Interviewer: The target is phytol kinase from Apatococcus, possibly a single domain of it: MPGVQIQRCQSGQVAIDSFGAIDLQHESLRLSNAGRHEEAKAKAQSSLETRLKIKGPKSLDVGVALQRLAEVEGDLGNHQEALELAKRAMMVREGLRGEQLDAAVSRDEAARNLEALGRMHEAGEFRKAGPRGADGVICGGSTCASFASPGASLKTCVRCRAIWYCSPACQRTDWPRHKKFCKK

The starting minibinder is: MKEIKVEIPATPDNLNEVISELFEELIEEYEAEEVEILDITQKYRRGKNSYILFLRLKLKSDSS

This is the structural model for those sequences.
């Protein structure tokens, strides 16, 4: 086994539980990538419960877990639940130093669920509602590695004007999802 | 005893290796006898994953 486990079997109960909650989140993500969304939800719920118990509702850990559970609920089509969880994640992350970009990701997650609920104008306004207003909007492509680049010029979708992309490639990648909800 | 907070970029697959390398560096840098993990938390956003480790170092100078 790698040296960490050899040297650190004496980690306290908090550390043990934190590793466990992180493992559950990793499992949730793998299950989602395999299309096993109900199983992914169960793992995400267990991770959130553990992090709430050991770290409290305003912790960085809980913000991460809320975001993950919001993603899973959205995958299941439970968009009202996903919206509420994403808003909770956003609020937790906005209250933490150094987490403004993470808060923006949760804001985008909420907006994606507003789109799925048919509330497109509200989704666009929500994306712009962060502390930096329109300047704080991030790329709507969920796999975009450049989404947080300072000075990047984002282009809005000309049909709905409620979502922004850093490049045509990101827009094309997101189109299969976005086209279901996009309307003038 | 010294307590420190270190953020490390890592993936789920290589986390144990990255922690092991960090411990070797900390032992040498601080002249520590032991490194204990007090807590770990995860930062995750859109393809970037890192962990924040809260550590306690037992320094060789503390062994008296």
């Amino acid at each position: 086994m790698p040296g960490v486990q050899i040297q650190r079997c004496q980690s306290g109960q908090v550390a043990i539980d934190s590793f466990g909650a992180i493992d559950l989140q990793h499992e949730s993500l793998r299950l989602s990538n395999a299309g096993r969304h109900e199983e992914a939800k169960a793992k995400a719920q267990s991770s959130l419960e553990t992090r709430l118990k050991i770290k409290g509702p305003k912790s960085l850990d809980v913000g991460v877990a809320l975001q993950r559970l919001a993603e899973v609920e959205g995958d299941l089509g439970n968009h009202q639940e996903a919206l509420e969880l994403a808003k909770r994640a956003m609020m937790v992350r906005e209250g933490l130093r150094g987490e403004q970009l993470d808060a923006a990701v949760s804001r985008d997650e909420a907006a994606r669920n507003l789109e799925a609920l048919g509330r497109m104008h509200e989704a666009g306004e929500f994306r712009k509602a962060g502390p930096r207003g329109a300047d704080g909007v991030i790329c709507g492509g969920s796999t975009c590695a450049s989404f947080a680049s300072p000075g990047a010029s984002l282009k809005t979708c000309v049909r709905c004007r409620a979502i922004w992309y850093c490049s045509p490639a990101c827009q094309r990648t997101d189109w299969p999802r976005h086209k279901k909800f996009c309307k003038k | 005893m010294k307590e420190i907070k270190v953020e490390i970029p890592a993936t789920p697959d290589n986390l144990n290796e990255v922690i092991s390398e960090l411990f070797e560096e900390l032992i040498e840098e601080y002249e520590a006898e032991e490194v204990e993990i007090l807590d770990i938390t995860q930062k995750y956003r859109r393809g970037k994953n890192s962990y924040i480790l809260f550590l306690r170092l037992k320094l060789k100078s503390d062994s008296s």

Designer: Nothing here is measured; every structure and every effect on binding is a model's prediction.

Interviewer: Is L22S predicted to be an improvement or a regression?

Designer: An improvement, so it becomes the template. Neither side chain at this first-helix position makes steady contact with the target, and binder T41 loses its hydrogen bond to target D61. The contacts don't explain the gain.

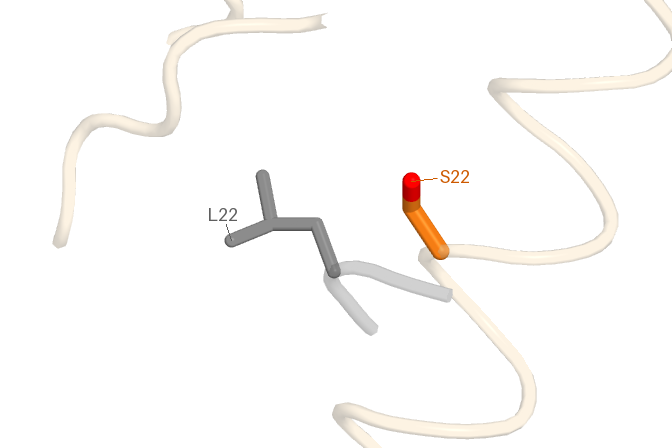
L22S, with no target residue near enough to draw; close-ups show old side chains gray, new ones orange and target residues blue. Here and below, any dashes link polar atoms that lie close in one sampled model; the text goes by what most predictions agree on, which may be fewer bonds.

Interviewer: Claim: P9E, L38I and I40V together improve predicted binding. Agree?

Designer: Disagree; it worsens. Loop position 9 stays off the target, and second-strand position 38 still only grazes it. The smaller V40 keeps target S18, F19 and I22 and adds a backbone hydrogen bond to target K55. However, binder K43 and R45 lose contacts with target D102, which may be the cost.

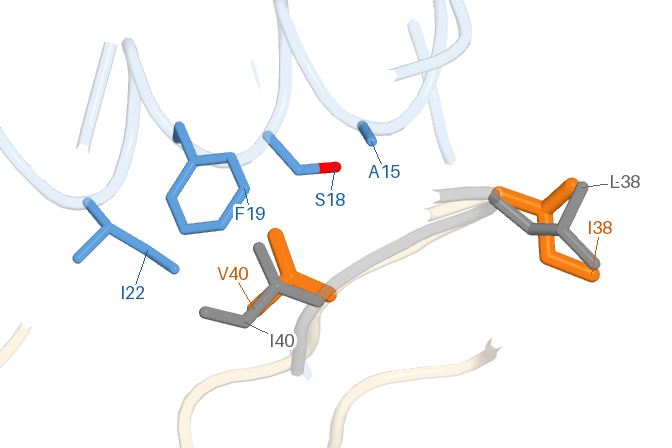
I40V and L38I beside target A15, S18, F19 and I22.

Interviewer: Would I19L, E34D and L53I leave binding unaffected?

Designer: No, predicted binding drops. In the first helix, L19 still rests on target F19. In the strands, D34 and I53 lose faint contacts with target Q10 and F19, respectively. No single culprit stands out.

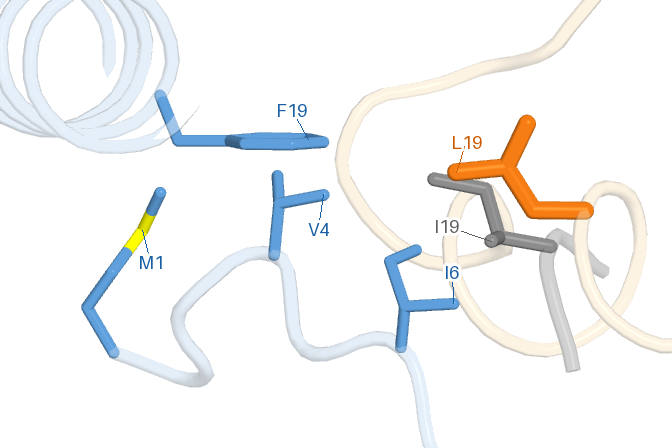
I19L with target M1, V4, I6 and F19.

Interviewer: What's the verdict on I19F, I27T and E36R?

Designer: Unfavorable: much weaker predicted binding. Position 19 still meets target F19, and R36 adds a hydrogen bond to target Q10. But helical T27 loses a light touch on target Q7 and R8, and binder Q42 loses its hydrogen bond to target R51. Position 19 may prefer isoleucine's shape, though neither replacement comes alone.

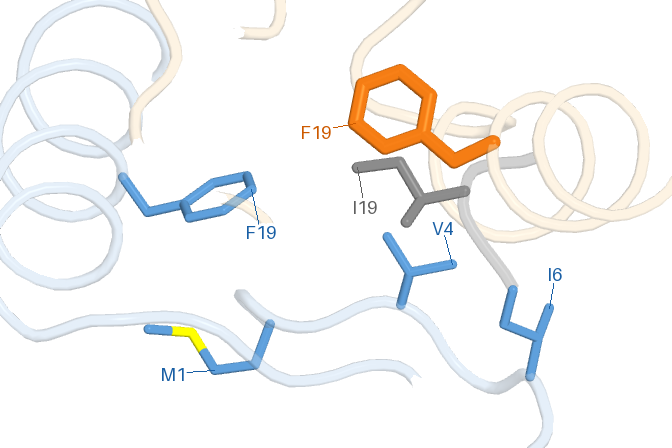
I19F with target M1, V4, I6 and F19.

Interviewer: Is the F23L, E34S and T41I variant worth synthesizing for tighter binding?

Designer: Likely yes; it is predicted to bind better and becomes the template. On the second strand, T41 only brushed target D61, whereas I41 packs against target L60, a natural hydrophobic partner. S34 sits closer against target R8. Helical L23 gives up the phenylalanine's packing on target I6 and C9, which binder E24 and V35 take over. The credit can't be divided.

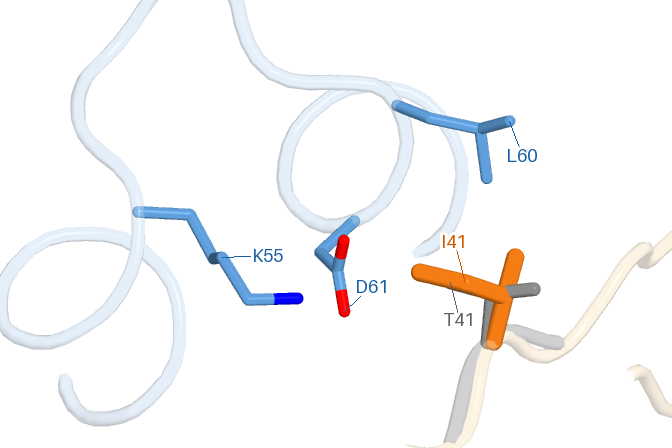
T41I with target K55, L60 and D61.

Interviewer: Does A32K improve on the template or regress?

Designer: It regresses in the prediction. This loop position skims target R8 before and after. Lysine beside arginine could be repulsive, but binder K60 also moves away from that arginine, so the explanation is uncertain.

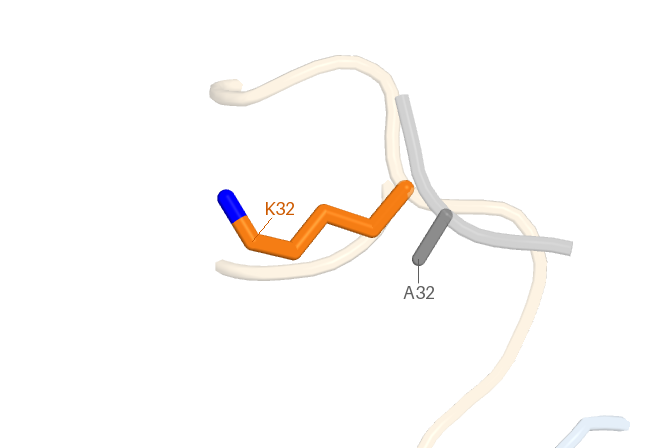
A32K, with no target residue close enough to show.

Interviewer: Claim: S34A binds better than the template. Agree?

Designer: Disagree; it's predicted about equal, so serine stays. Alanine loosens the contact with target R8, suggesting that the hydroxyl contributes little.

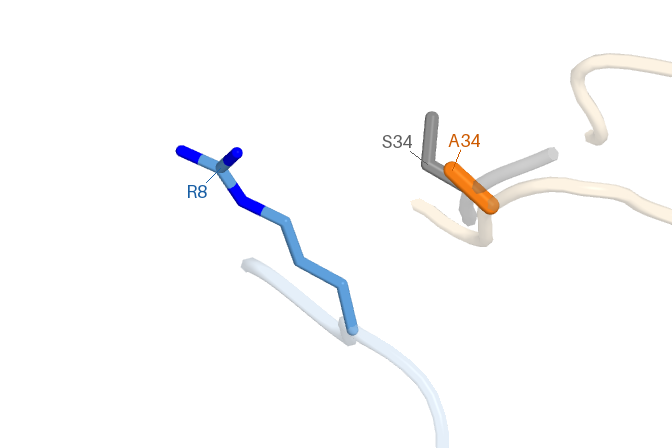
S34A next to target R8.

Interviewer: Is it true that L15A leaves binding unchanged?

Designer: No, predicted binding falls sharply. L15, in the first helix, only grazes target H26, and alanine grazes target M1 instead. Yet binder I19, Q42 and Y44 lose contacts with target F19, R51 and V64, respectively. The leucine probably supports the fold that positions them.

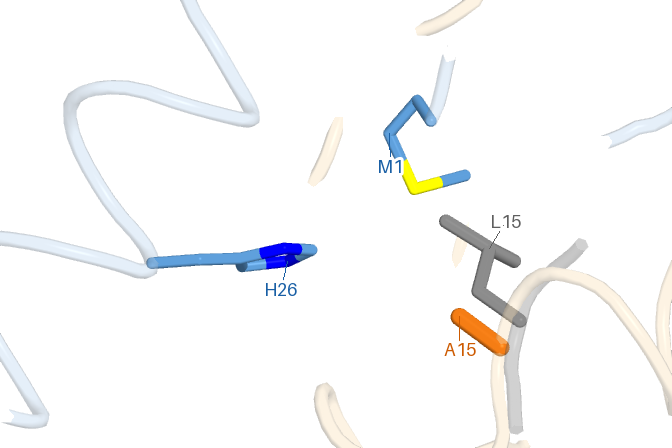
L15A with target M1 and H26.

Interviewer: What's the verdict on Y44P, R46H and N49L?

Designer: Strongly unfavorable for predicted binding. Second-strand Y44 lies against target V64, Q67, R68 and E71, hydrogen-bonding to E71 and, through backbone, to target R93. Proline, lacking both the aromatic ring and a backbone NH, loses all this. Loop H46 forfeits salt bridges to target D108 and E109, while third-strand L49 gives up only faint contacts.

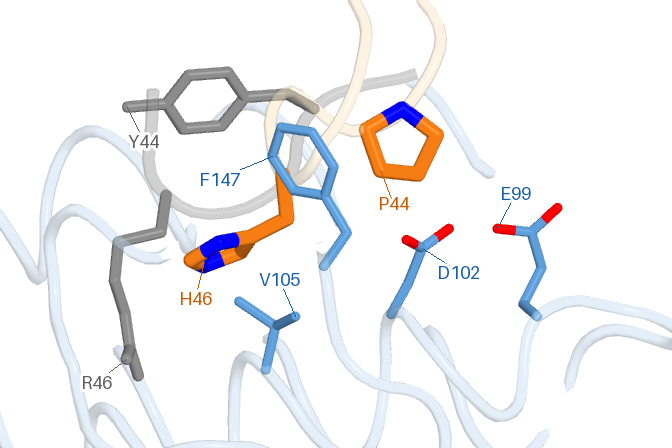
R46H and Y44P, with the old binder laid onto the new pose, near target E99, D102, V105 and F147.

Interviewer: Is E24S worth making for tighter binding?

Designer: Probably not; predicted binding looks unchanged, and the template stands. Helical E24 leans on target I6 and serine doesn't, so that contact seems dispensable.

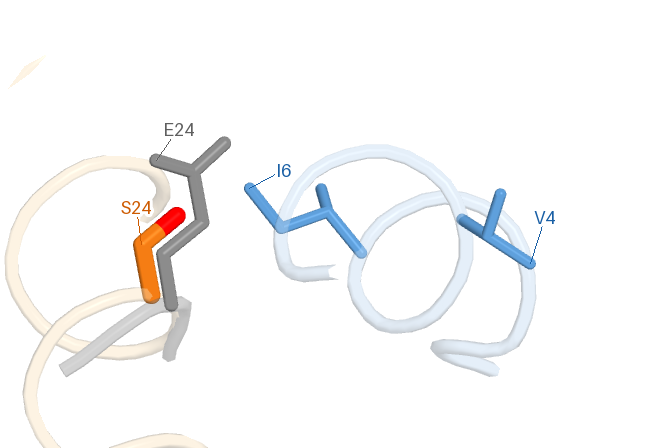
E24S near target V4 and I6.

Interviewer: Are V35Y, I37T and Q42L together an improvement or a regression?

Designer: A large predicted regression. Binder V35 and I37, in the second strand, pair backbone to backbone with target R8, Q10 and G12. Bulky Y35 loses the R8 bond, and smaller, polar T37 stops packing against target C9 and S11. L42 keeps target I22 but has no amide to hydrogen-bond with target R51. Any of these could contribute.

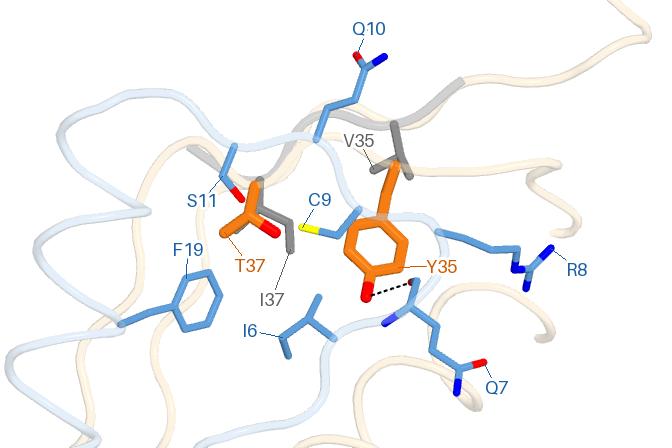
I37T and V35Y along target I6 through S11, with F19.

Interviewer: Claim: I27E, I37W and Q42S make a better binder. Agree?

Designer: Disagree; it's predicted far worse, although E27 gains a salt bridge to target R8 and S42 keeps the bond to target R51. W37 retains its backbone pairing but leaves target C9 and A15, and binder Y44 slips off target Q67 and R68. Tryptophan may be too large for isoleucine's niche.

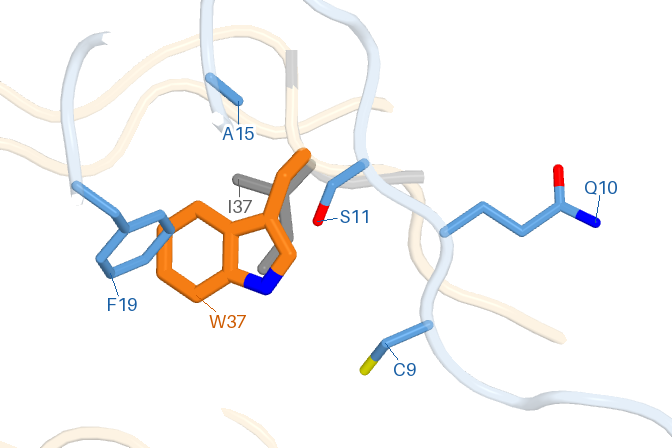
I37W with target C9, Q10, S11, A15 and F19.

Interviewer: Would R45L leave binding unaffected?

Designer: Yes, essentially, in the prediction, so arginine stays. At this second-strand position, leucine loses the salt bridge to target D102 but still packs against target L101, D102, V105 and F147. Arginine's nonpolar stem seemingly matters more than its charge.

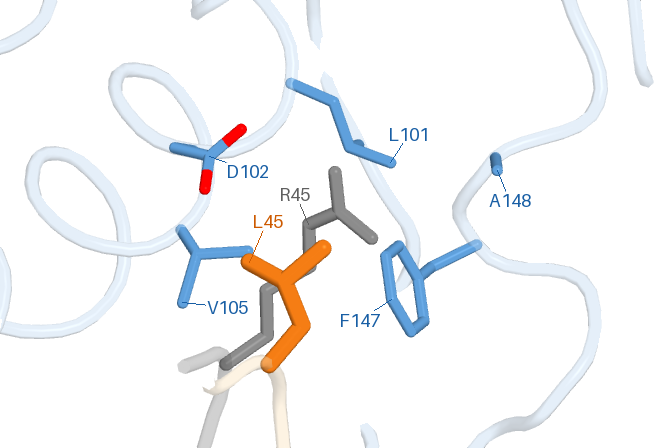
R45L with target L101, D102, V105, F147 and A148.

Interviewer: What's the verdict on Y44H?

Designer: Unfavorable: weaker predicted binding. Histidine holds no steady target contact, losing tyrosine's packing and both hydrogen bonds. The smaller, more polar ring apparently can't cover target V64 and R68 or reach target E71. This variant isolates the tyrosine's value.

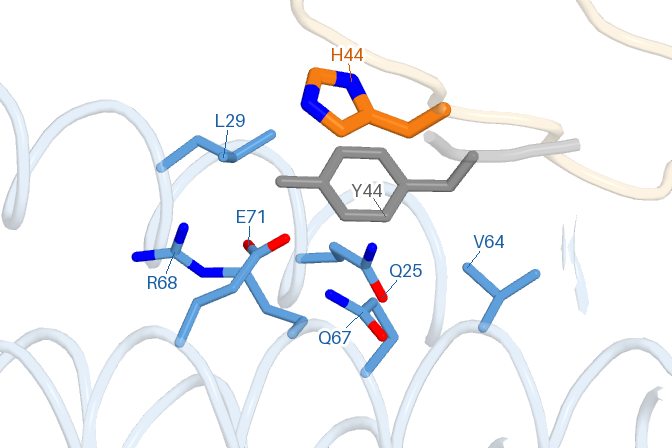
Y44H with target Q25, L29, V64, Q67, R68 and E71.

Interviewer: Is the I40V, Y44L and R46D variant worth synthesizing?

Designer: No, it is predicted to bind much worse. V40 keeps isoleucine's partners, but L44 abandons the tyrosine's site. D46 loses the salt bridges to target D108 and E109, and its negative charge probably suits that acidic patch poorly.

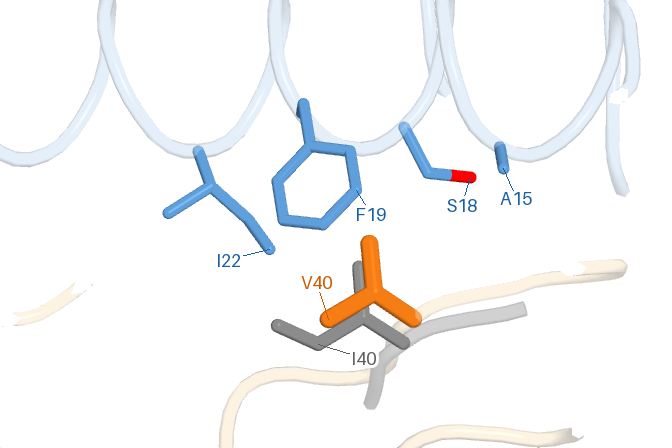
I40V against target A15, S18, F19 and I22.

Interviewer: Are E24D, V35I and I37M an improvement or a regression?

Designer: A predicted regression. Shorter D24 hardly reaches target I6, though serine was tolerated there, and I35 keeps valine's contacts. M37 preserves backbone pairing but loses packing against target C9 and S11, making it the likeliest cause.

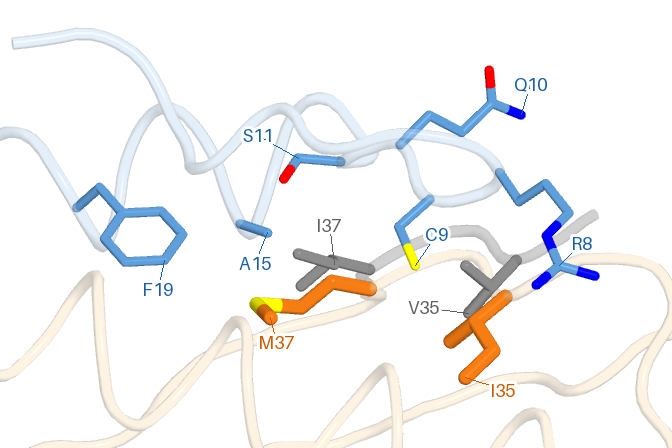
I37M and V35I beside target R8 through S11, A15 and F19.

Interviewer: Which design is best overall?

Designer: The template carrying L22S, F23L, E34S and T41I, predicted to bind far better than the start: MKEIKVEIPATPDNLNEVISESLEELIEEYEAESVEILDIIQKYRRGKNSYILFLRLKLKSDSS

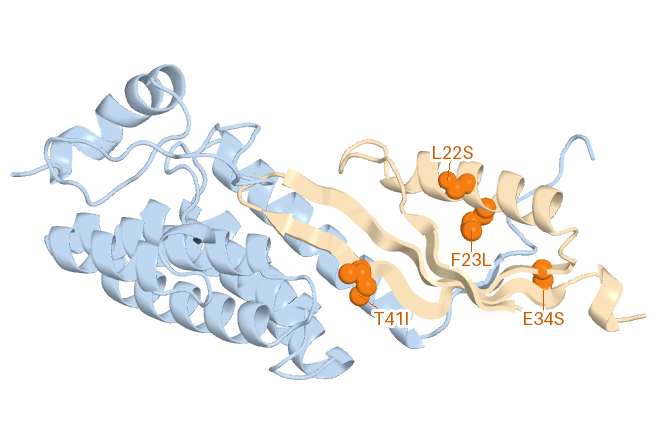
The final complex, target pale blue and binder pale orange, with side chains changed from the start as orange spheres.

Interviewer: What does this target want from a binder?

Designer: The predictions favor a long binder strand that pairs with target R8, Q10 and G12 through V35 and I37. Branched hydrophobic residues suit the interface: binder I19, I37 and I40 around target F19, and I41 against target L60. The polar side chains of binder D39 and Q42 meet target K55 and R51, while binder K43 and R46 face acidic patches. Binder position 45 takes arginine or leucine, and positions 24 and 34 tolerate small residues.

Single substitutions argue most clearly for keeping Y44 and L15 and avoiding lysine at 32. Combined substitutions also caution against replacing I19, I37 or R46.